The target is a carrier domain-containing protein from Morganellaceae.

Target sequence: MKDLETIAKEIREFIENNISVFDDEIELLDDTNIFTSGLVNSLFAMRLLCFIEEKCAVTIPDEYIERENFVSINAMLELINKIRG

Starting nanobody, numbered sequentially along the chain: QVQLQESGGGLVQPGGSLRLSCAASGFTLSNYDIYWVRQAPEKGLEWVSTIFGNDKKIYYKDSVKGRFTVSRDNAKNTLYLQMNSLKPEDAAQYYCAKEGPDDGDYLHLLDALDYRGQGTQVTVSS

Predicted structure:
Amino acid sequence: MKDLETIAKEIREFIENNISVFDDEIELLDDTNIFTSGLVNSLFAMRLLCFIEEKCAVTIPDEYIERENFVSINAMLELINKIRG
Amino acid sequence: QVQLQESGGGLVQPGGSLRLSCAASGFTLSNYDIYWVRQAPEKGLEWVSTIFGNDKKIYYKDSVKGRFTVSRDNAKNTLYLQMNSLKPEDAAQYYCAKEGPDDGDYLHLLDALDYRGQGTQVTVSS
Repeated sequence: MKDLETIAKEIREFIENNISVFDDEIELLDDTNIFTSGLVNSLFAMRLLCFIEEKCAVTIPDEYIERENFVSINAMLELINKIRG
Repeated sequence: QVQLQESGGGLVQPGGSLRLSCAASGFTLSNYDIYWVRQAPEKGLEWVSTIFGNDKKIYYKDSVKGRFTVSRDNAKNTLYLQMNSLKPEDAAQYYCAKEGPDDGDYLHLLDALDYRGQGTQVTVSS
């Protein structure tokens, strides 16, 4: 079971590799809302779902496939922790 | 006009196989993320698989991994879902969807996808 620090790093790298437009005024912090900040489009959350299930070897229950669970690195870490615990 | 048309569903016994088709018109499938989703009676939508437009990576819900295979025929602008070792829990109406408009007014991510077809029914009976 990966620790949360490693998972956060992998999610950060995934987001950074998929940023379509760079804006020097926007930084990706652990609590940055990646959709309202414009770093990615709001359907990028489905890509994050696919990535998390693969990297963490978890099944995200359908009831948790909600936008608010994918809005930030911290939100996704909370989701993963909830699923594993 | 943009259309997605699902076909290939039917009635099979447990352990059987079906191949679903998703024929697109009005846009090029390979430019978009395309999703297979399913809905059983009295249940919400369930994500099944996705193929990314940009890097062509394919992802599967864990419960179908190894049993379902997505492929795309770019010349026919058609996406396929090969379903093997079917189980009763796989019975559902199956839809394909492309990434939808980013209007940001959705709670469940699957409701934000762009569904253009009527779906195709998969029934698994013992």

All structures here are computed models, and the binding outcomes are predictions drawn from them, not measurements.

The first variant made three CDR3 swaps in the starting reference: G100M, L107K and L109G. Gly100 had grazed target Leu43, Leu107 had shared a backbone hydrogen bond with target Arg67, and Leu109 had nestled among target Ala45, Met46, Ile65, Glu66, Arg67 and Phe70. The variant was predicted to bind worse. No reliable pose emerged, but emptying that largely hydrophobic pocket was a plausible cause.

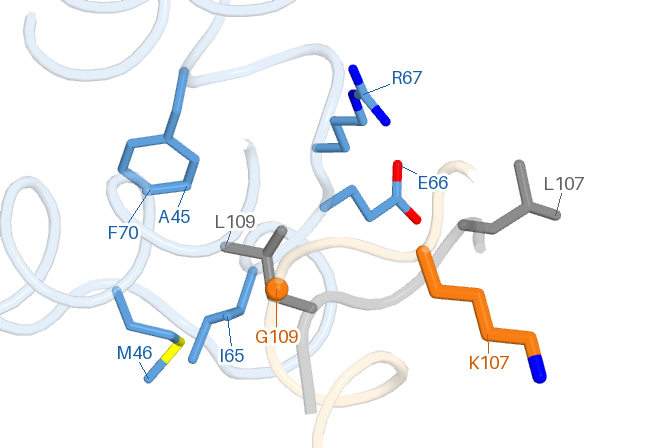
L109G and L107K overlaid on the reference pose near target Met46, Ile65, Arg67 and Phe70, with old side chains gray, new ones orange and target residues blue. These views use one predicted model apiece and draw its polar contacts as dashes; a bond that most other predictions lack is treated as absent in the text.

D33Q and F52L changed two partners of target Arg47: Asp33 in CDR1 formed a salt bridge with it, and Phe52 in CDR2 lay against it. Predicted binding was weaker. The pose was uncertain, though neutral glutamine could not have preserved the charge pairing.

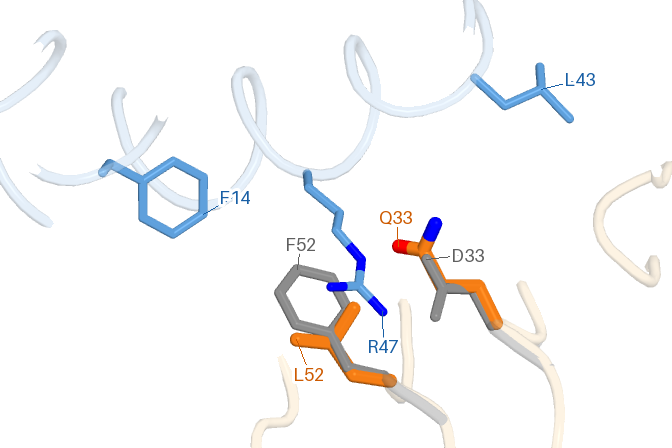
D33Q and F52L on the reference pose, beside target Phe14, Leu43 and Arg47.

Next came F52Y, N54R and Y106H. Besides Phe52, target Arg47 had a hydrogen-bonding partner in CDR2's Asn54, while Tyr106 in CDR3 skimmed target Ser42 and Arg67. This set was predicted to bind worse and could not be placed confidently. Putting one arginine beside another may have caused repulsion.

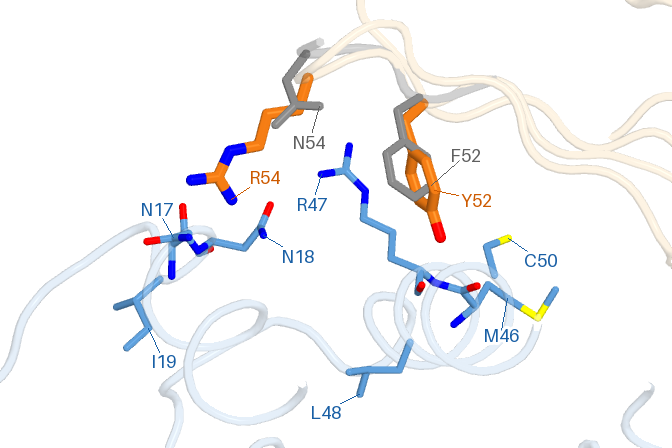
F52Y and N54R on the reference pose, near target Met46, Arg47 and Cys50.

L29F and I34M altered CDR1 residues with no lasting target contact, and G104I replaced a CDR3 glycine whose backbone hydrogen-bonded to target Arg67. Together they were predicted to be harmful. Without a dependable pose, the contacts offered no explanation.

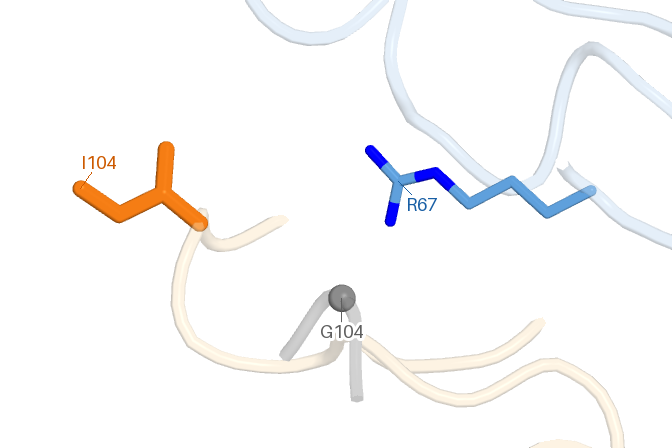
G104I on the reference pose, beside target Arg67.

Y35F and E99R involved CDR1's Tyr35, which rested on target Met46, and CDR3's Glu99, which brushed target Leu43. The pair was predicted to bind more weakly. Its placement was unclear, so either the missing hydroxyl or the long, positive arginine could have been responsible.

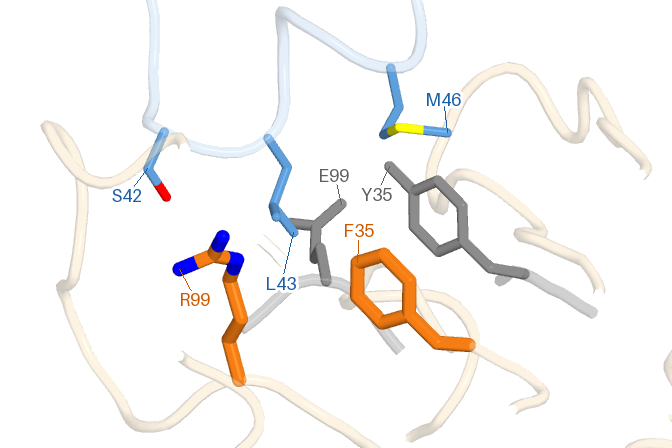
Y35F and E99R with target Ser42, Leu43 and Met46.

Y35F then appeared with D102R and Y106R. The tyrosines had the contacts already described, and Asp102 in CDR3 hydrogen-bonded to both the backbone and side chain of target Ser42. Binding was predicted to be worse, with no settled pose. Arginine was probably a poor substitute for a short hydrogen-bond acceptor.

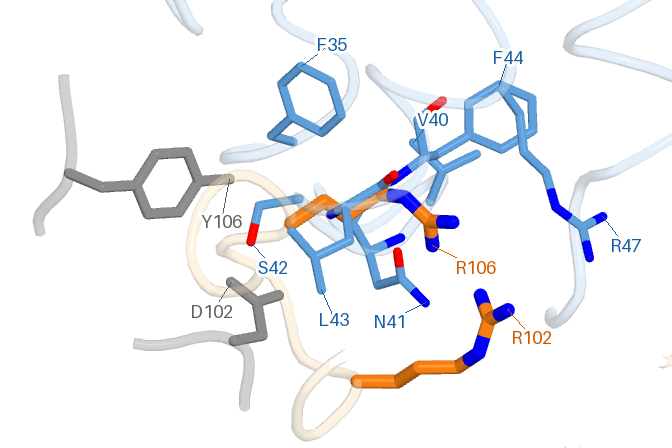
D102R and Y106R on the reference pose, near target Asn41, Ser42, Leu43 and Arg47.

L107V, L109F and L110S replaced the leucine paired with target Arg67, the one in the pocket and one lying on target Met46. The swaps were predicted to be harmless, leaving binding about level. Val107 kept the backbone bond and touched target Glu66. Phe109 met target Met46, Leu49 and Ile65, adding a backbone bond to the last, while Ser110 made no steady contact. Gains may have offset losses, and the reference stayed unchanged.

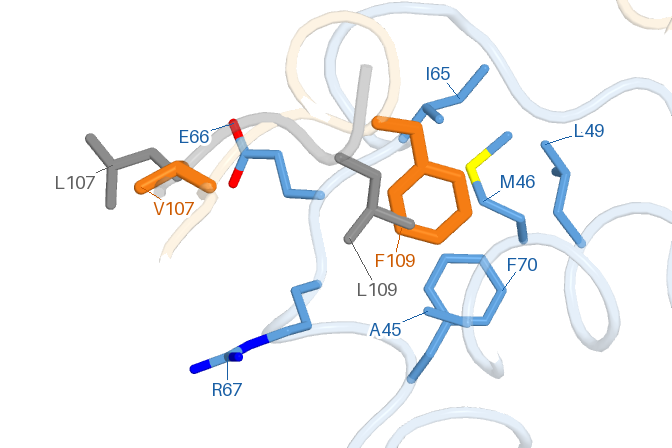
L109F and L107V among target Met46, Leu49, Ile65, Glu66 and Arg67.

F52E and H108V removed the ring beside target Arg47 and a CDR3 histidine that lightly touched target Asp62 and Ile65. This variant was predicted to bind more weakly. No clear pose formed, and any attraction between glutamate and arginine was apparently too little to make up for the missing rings.

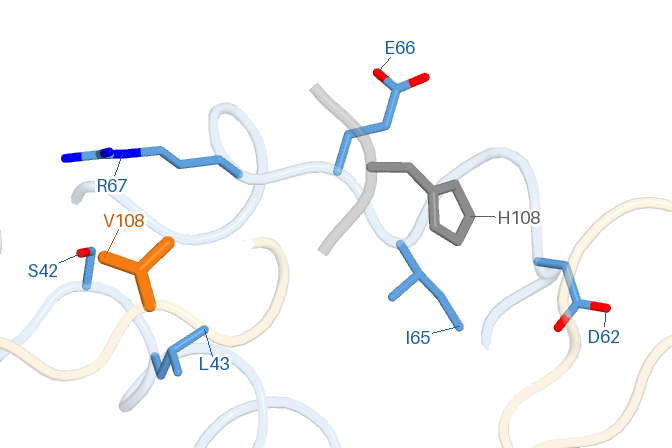
H108V on the reference pose, near target Asp62, Ile65 and Arg67.

E99P and D105Y took two acids out of CDR3. Glu99 had only just reached target Leu43, and Asp105 had no regular partner. The variant was predicted to bind better and became the reference. Pro99 sat against target Leu43, while Tyr105 remained unengaged. Binder Trp47, Phe52 and Tyr59 picked up target Glu53, Phe14 and Phe51, respectively, although binder Lys61 lost its salt bridge to target Asp62. Proline may have suited the nonpolar leucine and stiffened the loop, but its effect was not isolated.

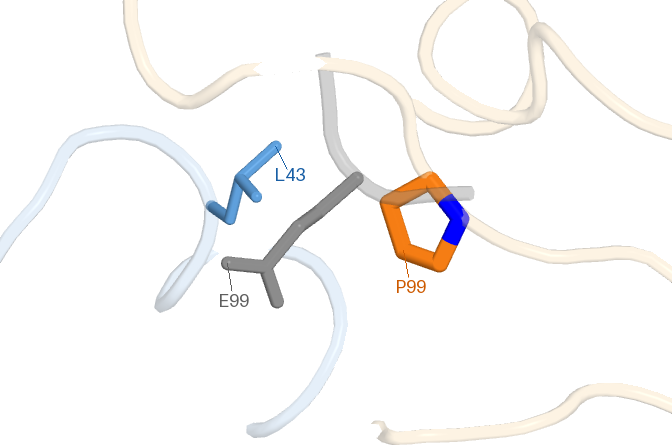
E99P beside target Leu43.

On that background came G104V, L107G and D114P, all in CDR3. Gly104 now only skimmed target Ser42 and Arg67, Leu107 retained its backbone bond, and Asp114 had no consistent contact. The combination was predicted to be helpful and was carried forward. Gly107 still bonded to target Arg67, an interaction that needed no side chain. The backbones of Val104 and Asp102 bonded to target Ser42, and that of framework Tyr60 to target Glu54. These main-chain gains suggested a better-fitting loop shape.

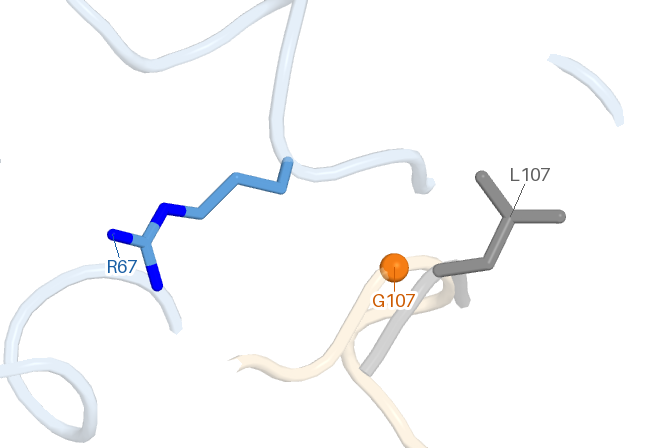
L107G beside target Arg67.

F52H and L110Y followed. Phe52 lay against target Phe14 and Arg47, and Leu110 against target Met46. Predicted binding was tighter, making this the new reference. His52 stayed on target Arg47, and Tyr110 spread across target Met46, Leu49 and Ile65. Binder Trp47 and Leu113 gained target Glu54 and Met46, respectively, while some packing on target Cys50 and Phe51 disappeared. The larger ring at 110 plausibly covered the hydrophobic surface more fully, though His52 may have contributed.

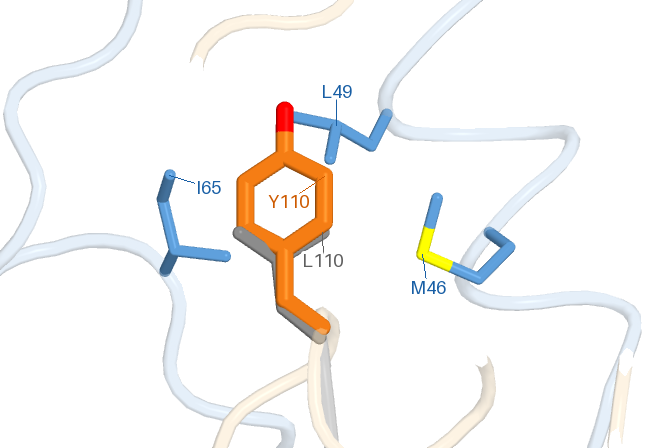
L110Y with target Met46, Leu49 and Ile65.

Another variant combined D102I, G107E and H108M. Asp102 and Gly107 made backbone bonds to target Ser42 and Arg67, respectively, and His108 by now hydrogen-bonded to target Asp62 and leaned on target Ile65. It was predicted to bind far worse. Ile102 touched target Phe35, Asn41 and Ser42, but Glu107 scarcely reached target Arg67 and Met108 lost steady contact. The binder shifted, breaking the bridge from its Asp33 to target Arg47. The lost hydrogen bonds had probably held CDR3 in register.

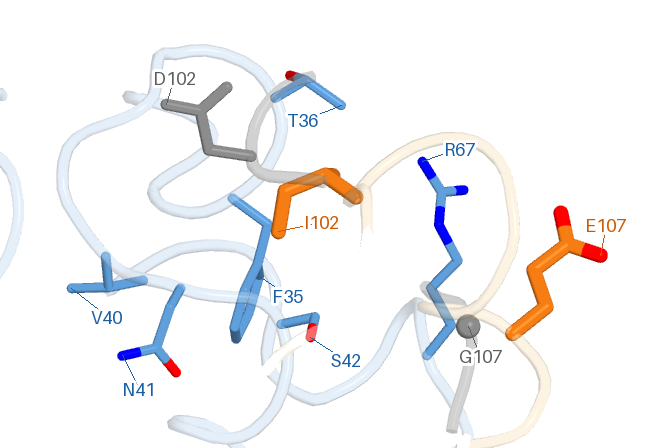
D102I and G107E near target Phe35, Asn41, Ser42 and Arg67, with the reference overlaid on the new pose.

H108L and A112M changed that same histidine and a CDR3 alanine at the fringe of target Leu43 and Met46. The prediction was for much weaker binding, with no trustworthy pose. Leucine could not supply histidine's side-chain hydrogen bonds, and methionine may have crowded the interface.

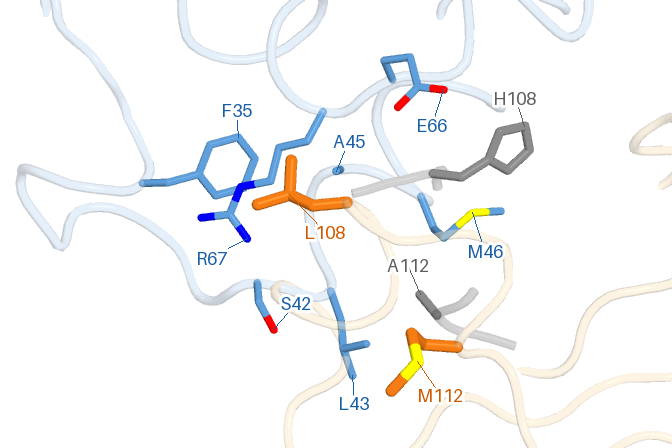
H108L and A112M on the reference pose, near target Leu43, Met46 and Arg67.

H52L and Y105D each replaced a ring resting on a target arginine: His52 on Arg47 and, by this stage, Tyr105 on Arg67. They were predicted to be harmful. Leu52 nevertheless kept its contact, and Asp105 formed a salt bridge with target Arg67, so the contacts did not readily explain the result. Flat rings may have suited these arginines better, and exposed salt bridges often contribute little.

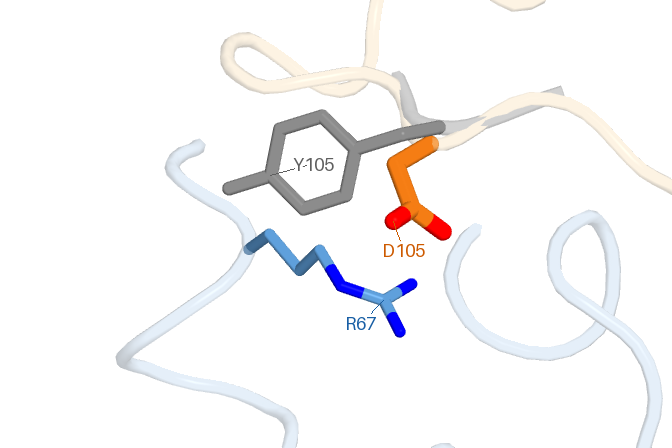
Y105D beside target Arg67.

P101L and Y105F exchanged a CDR3 proline that grazed target Ser42 and Leu43, and the tyrosine on target Arg67. This pair was predicted to bind much more weakly. Leu101 had no stable partner, Phe105 lay against target Phe35 instead, and the displaced binder lost its Asp33 salt bridge and its Tyr35 packing on target Met46 and Cys50. Proline's rigidity or tyrosine's hydroxyl may have helped position the loop.

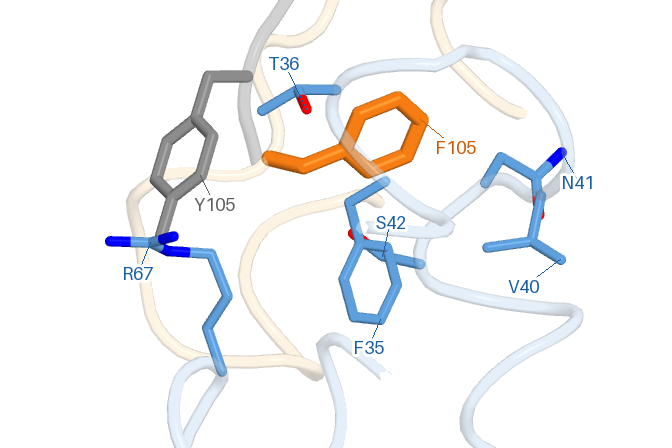
Y105F with target Phe35, Ser42 and Arg67, with the reference overlaid on the new pose.

G107N and L109V altered the glycine bonded to target Arg67 and the pocket leucine, now also backbone-bonded to target Ile65. The swaps were predicted to be very harmful. Both backbone bonds survived, but Val109 did not reach target Leu49 or Arg67, the pose moved, and binder Asp33 lost its salt bridge. Valine may have been too short, or asparagine may have distorted the loop.

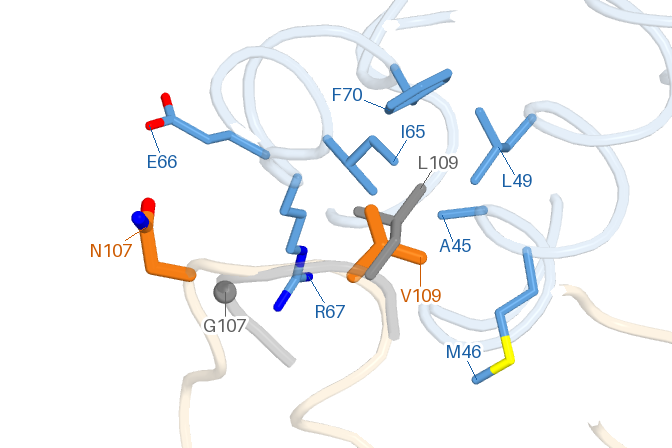
L109V and G107N among target Ala45, Leu49, Ile65, Arg67 and Phe70.

V104A and H108I replaced the valine whose backbone bonded to target Ser42 and the histidine bonded to target Asp62. Binding was predicted to be far worse, and the pose was unresolved. Losing histidine's polar contacts was again a likely factor, although position 108 was never changed alone.

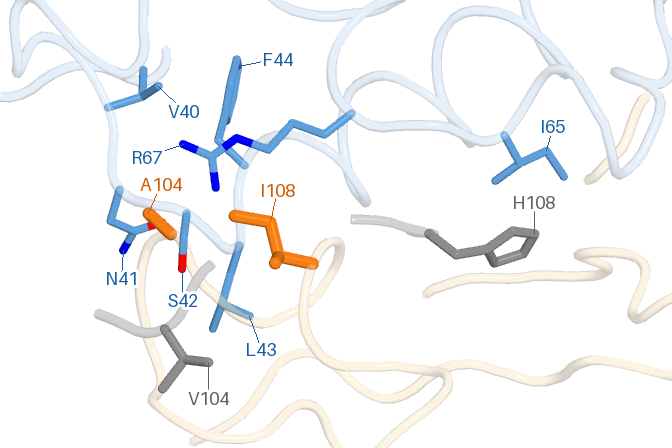
H108I and V104A on the reference pose, near target Ser42, Ile65 and Arg67.

The best design overall was the eleventh variant, which carried F52H, E99P, G104V, D105Y, L107G, L110Y and D114P and was predicted to bind far better than the start.

Final sequence: QVQLQESGGGLVQPGGSLRLSCAASGFTLSNYDIYWVRQAPEKGLEWVSTIHGNDKKIYYKDSVKGRFTVSRDNAKNTLYLQMNSLKPEDAAQYYCAKPGPDDVYYGHLYDALPYRGQGTQVTVSS

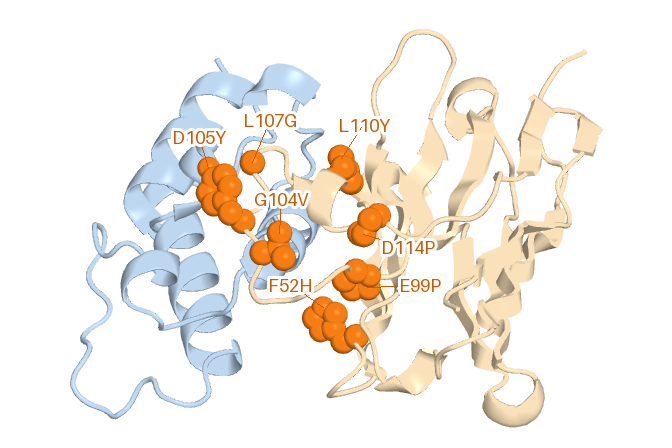
The whole final complex, with the target pale blue, the binder pale orange and side chains that differ from the start as orange spheres.

Against this target, the predictions favored covering the hydrophobic surface around target Met46, Leu49, Ile65 and Phe70. That meant a large nonpolar residue at binder position 109, with leucine retained and phenylalanine tolerated in one combination, supported by Tyr110 and Tyr35. Binder Pro99 covered nearby target Leu43.

Around that patch, they favored polar anchors: binder Asp33 and Asn54 for target Arg47, binder His108 for target Asp62, and the backbone at 102, 104 and 107 for target Ser42 and Arg67. The preferred design also laid His52 and Tyr105 against the target arginines, while its framework Lys61 and Lys65 paired with target Glu53 and Glu54.

The predictions disfavored shrinking binder Leu109, making His108 aliphatic, neutralizing Asp33, replacing Pro101 or Asp102, and introducing arginine at 54, 99, 102 or 106. Every variant combined several swaps, so each of these single-position preferences remains an inference.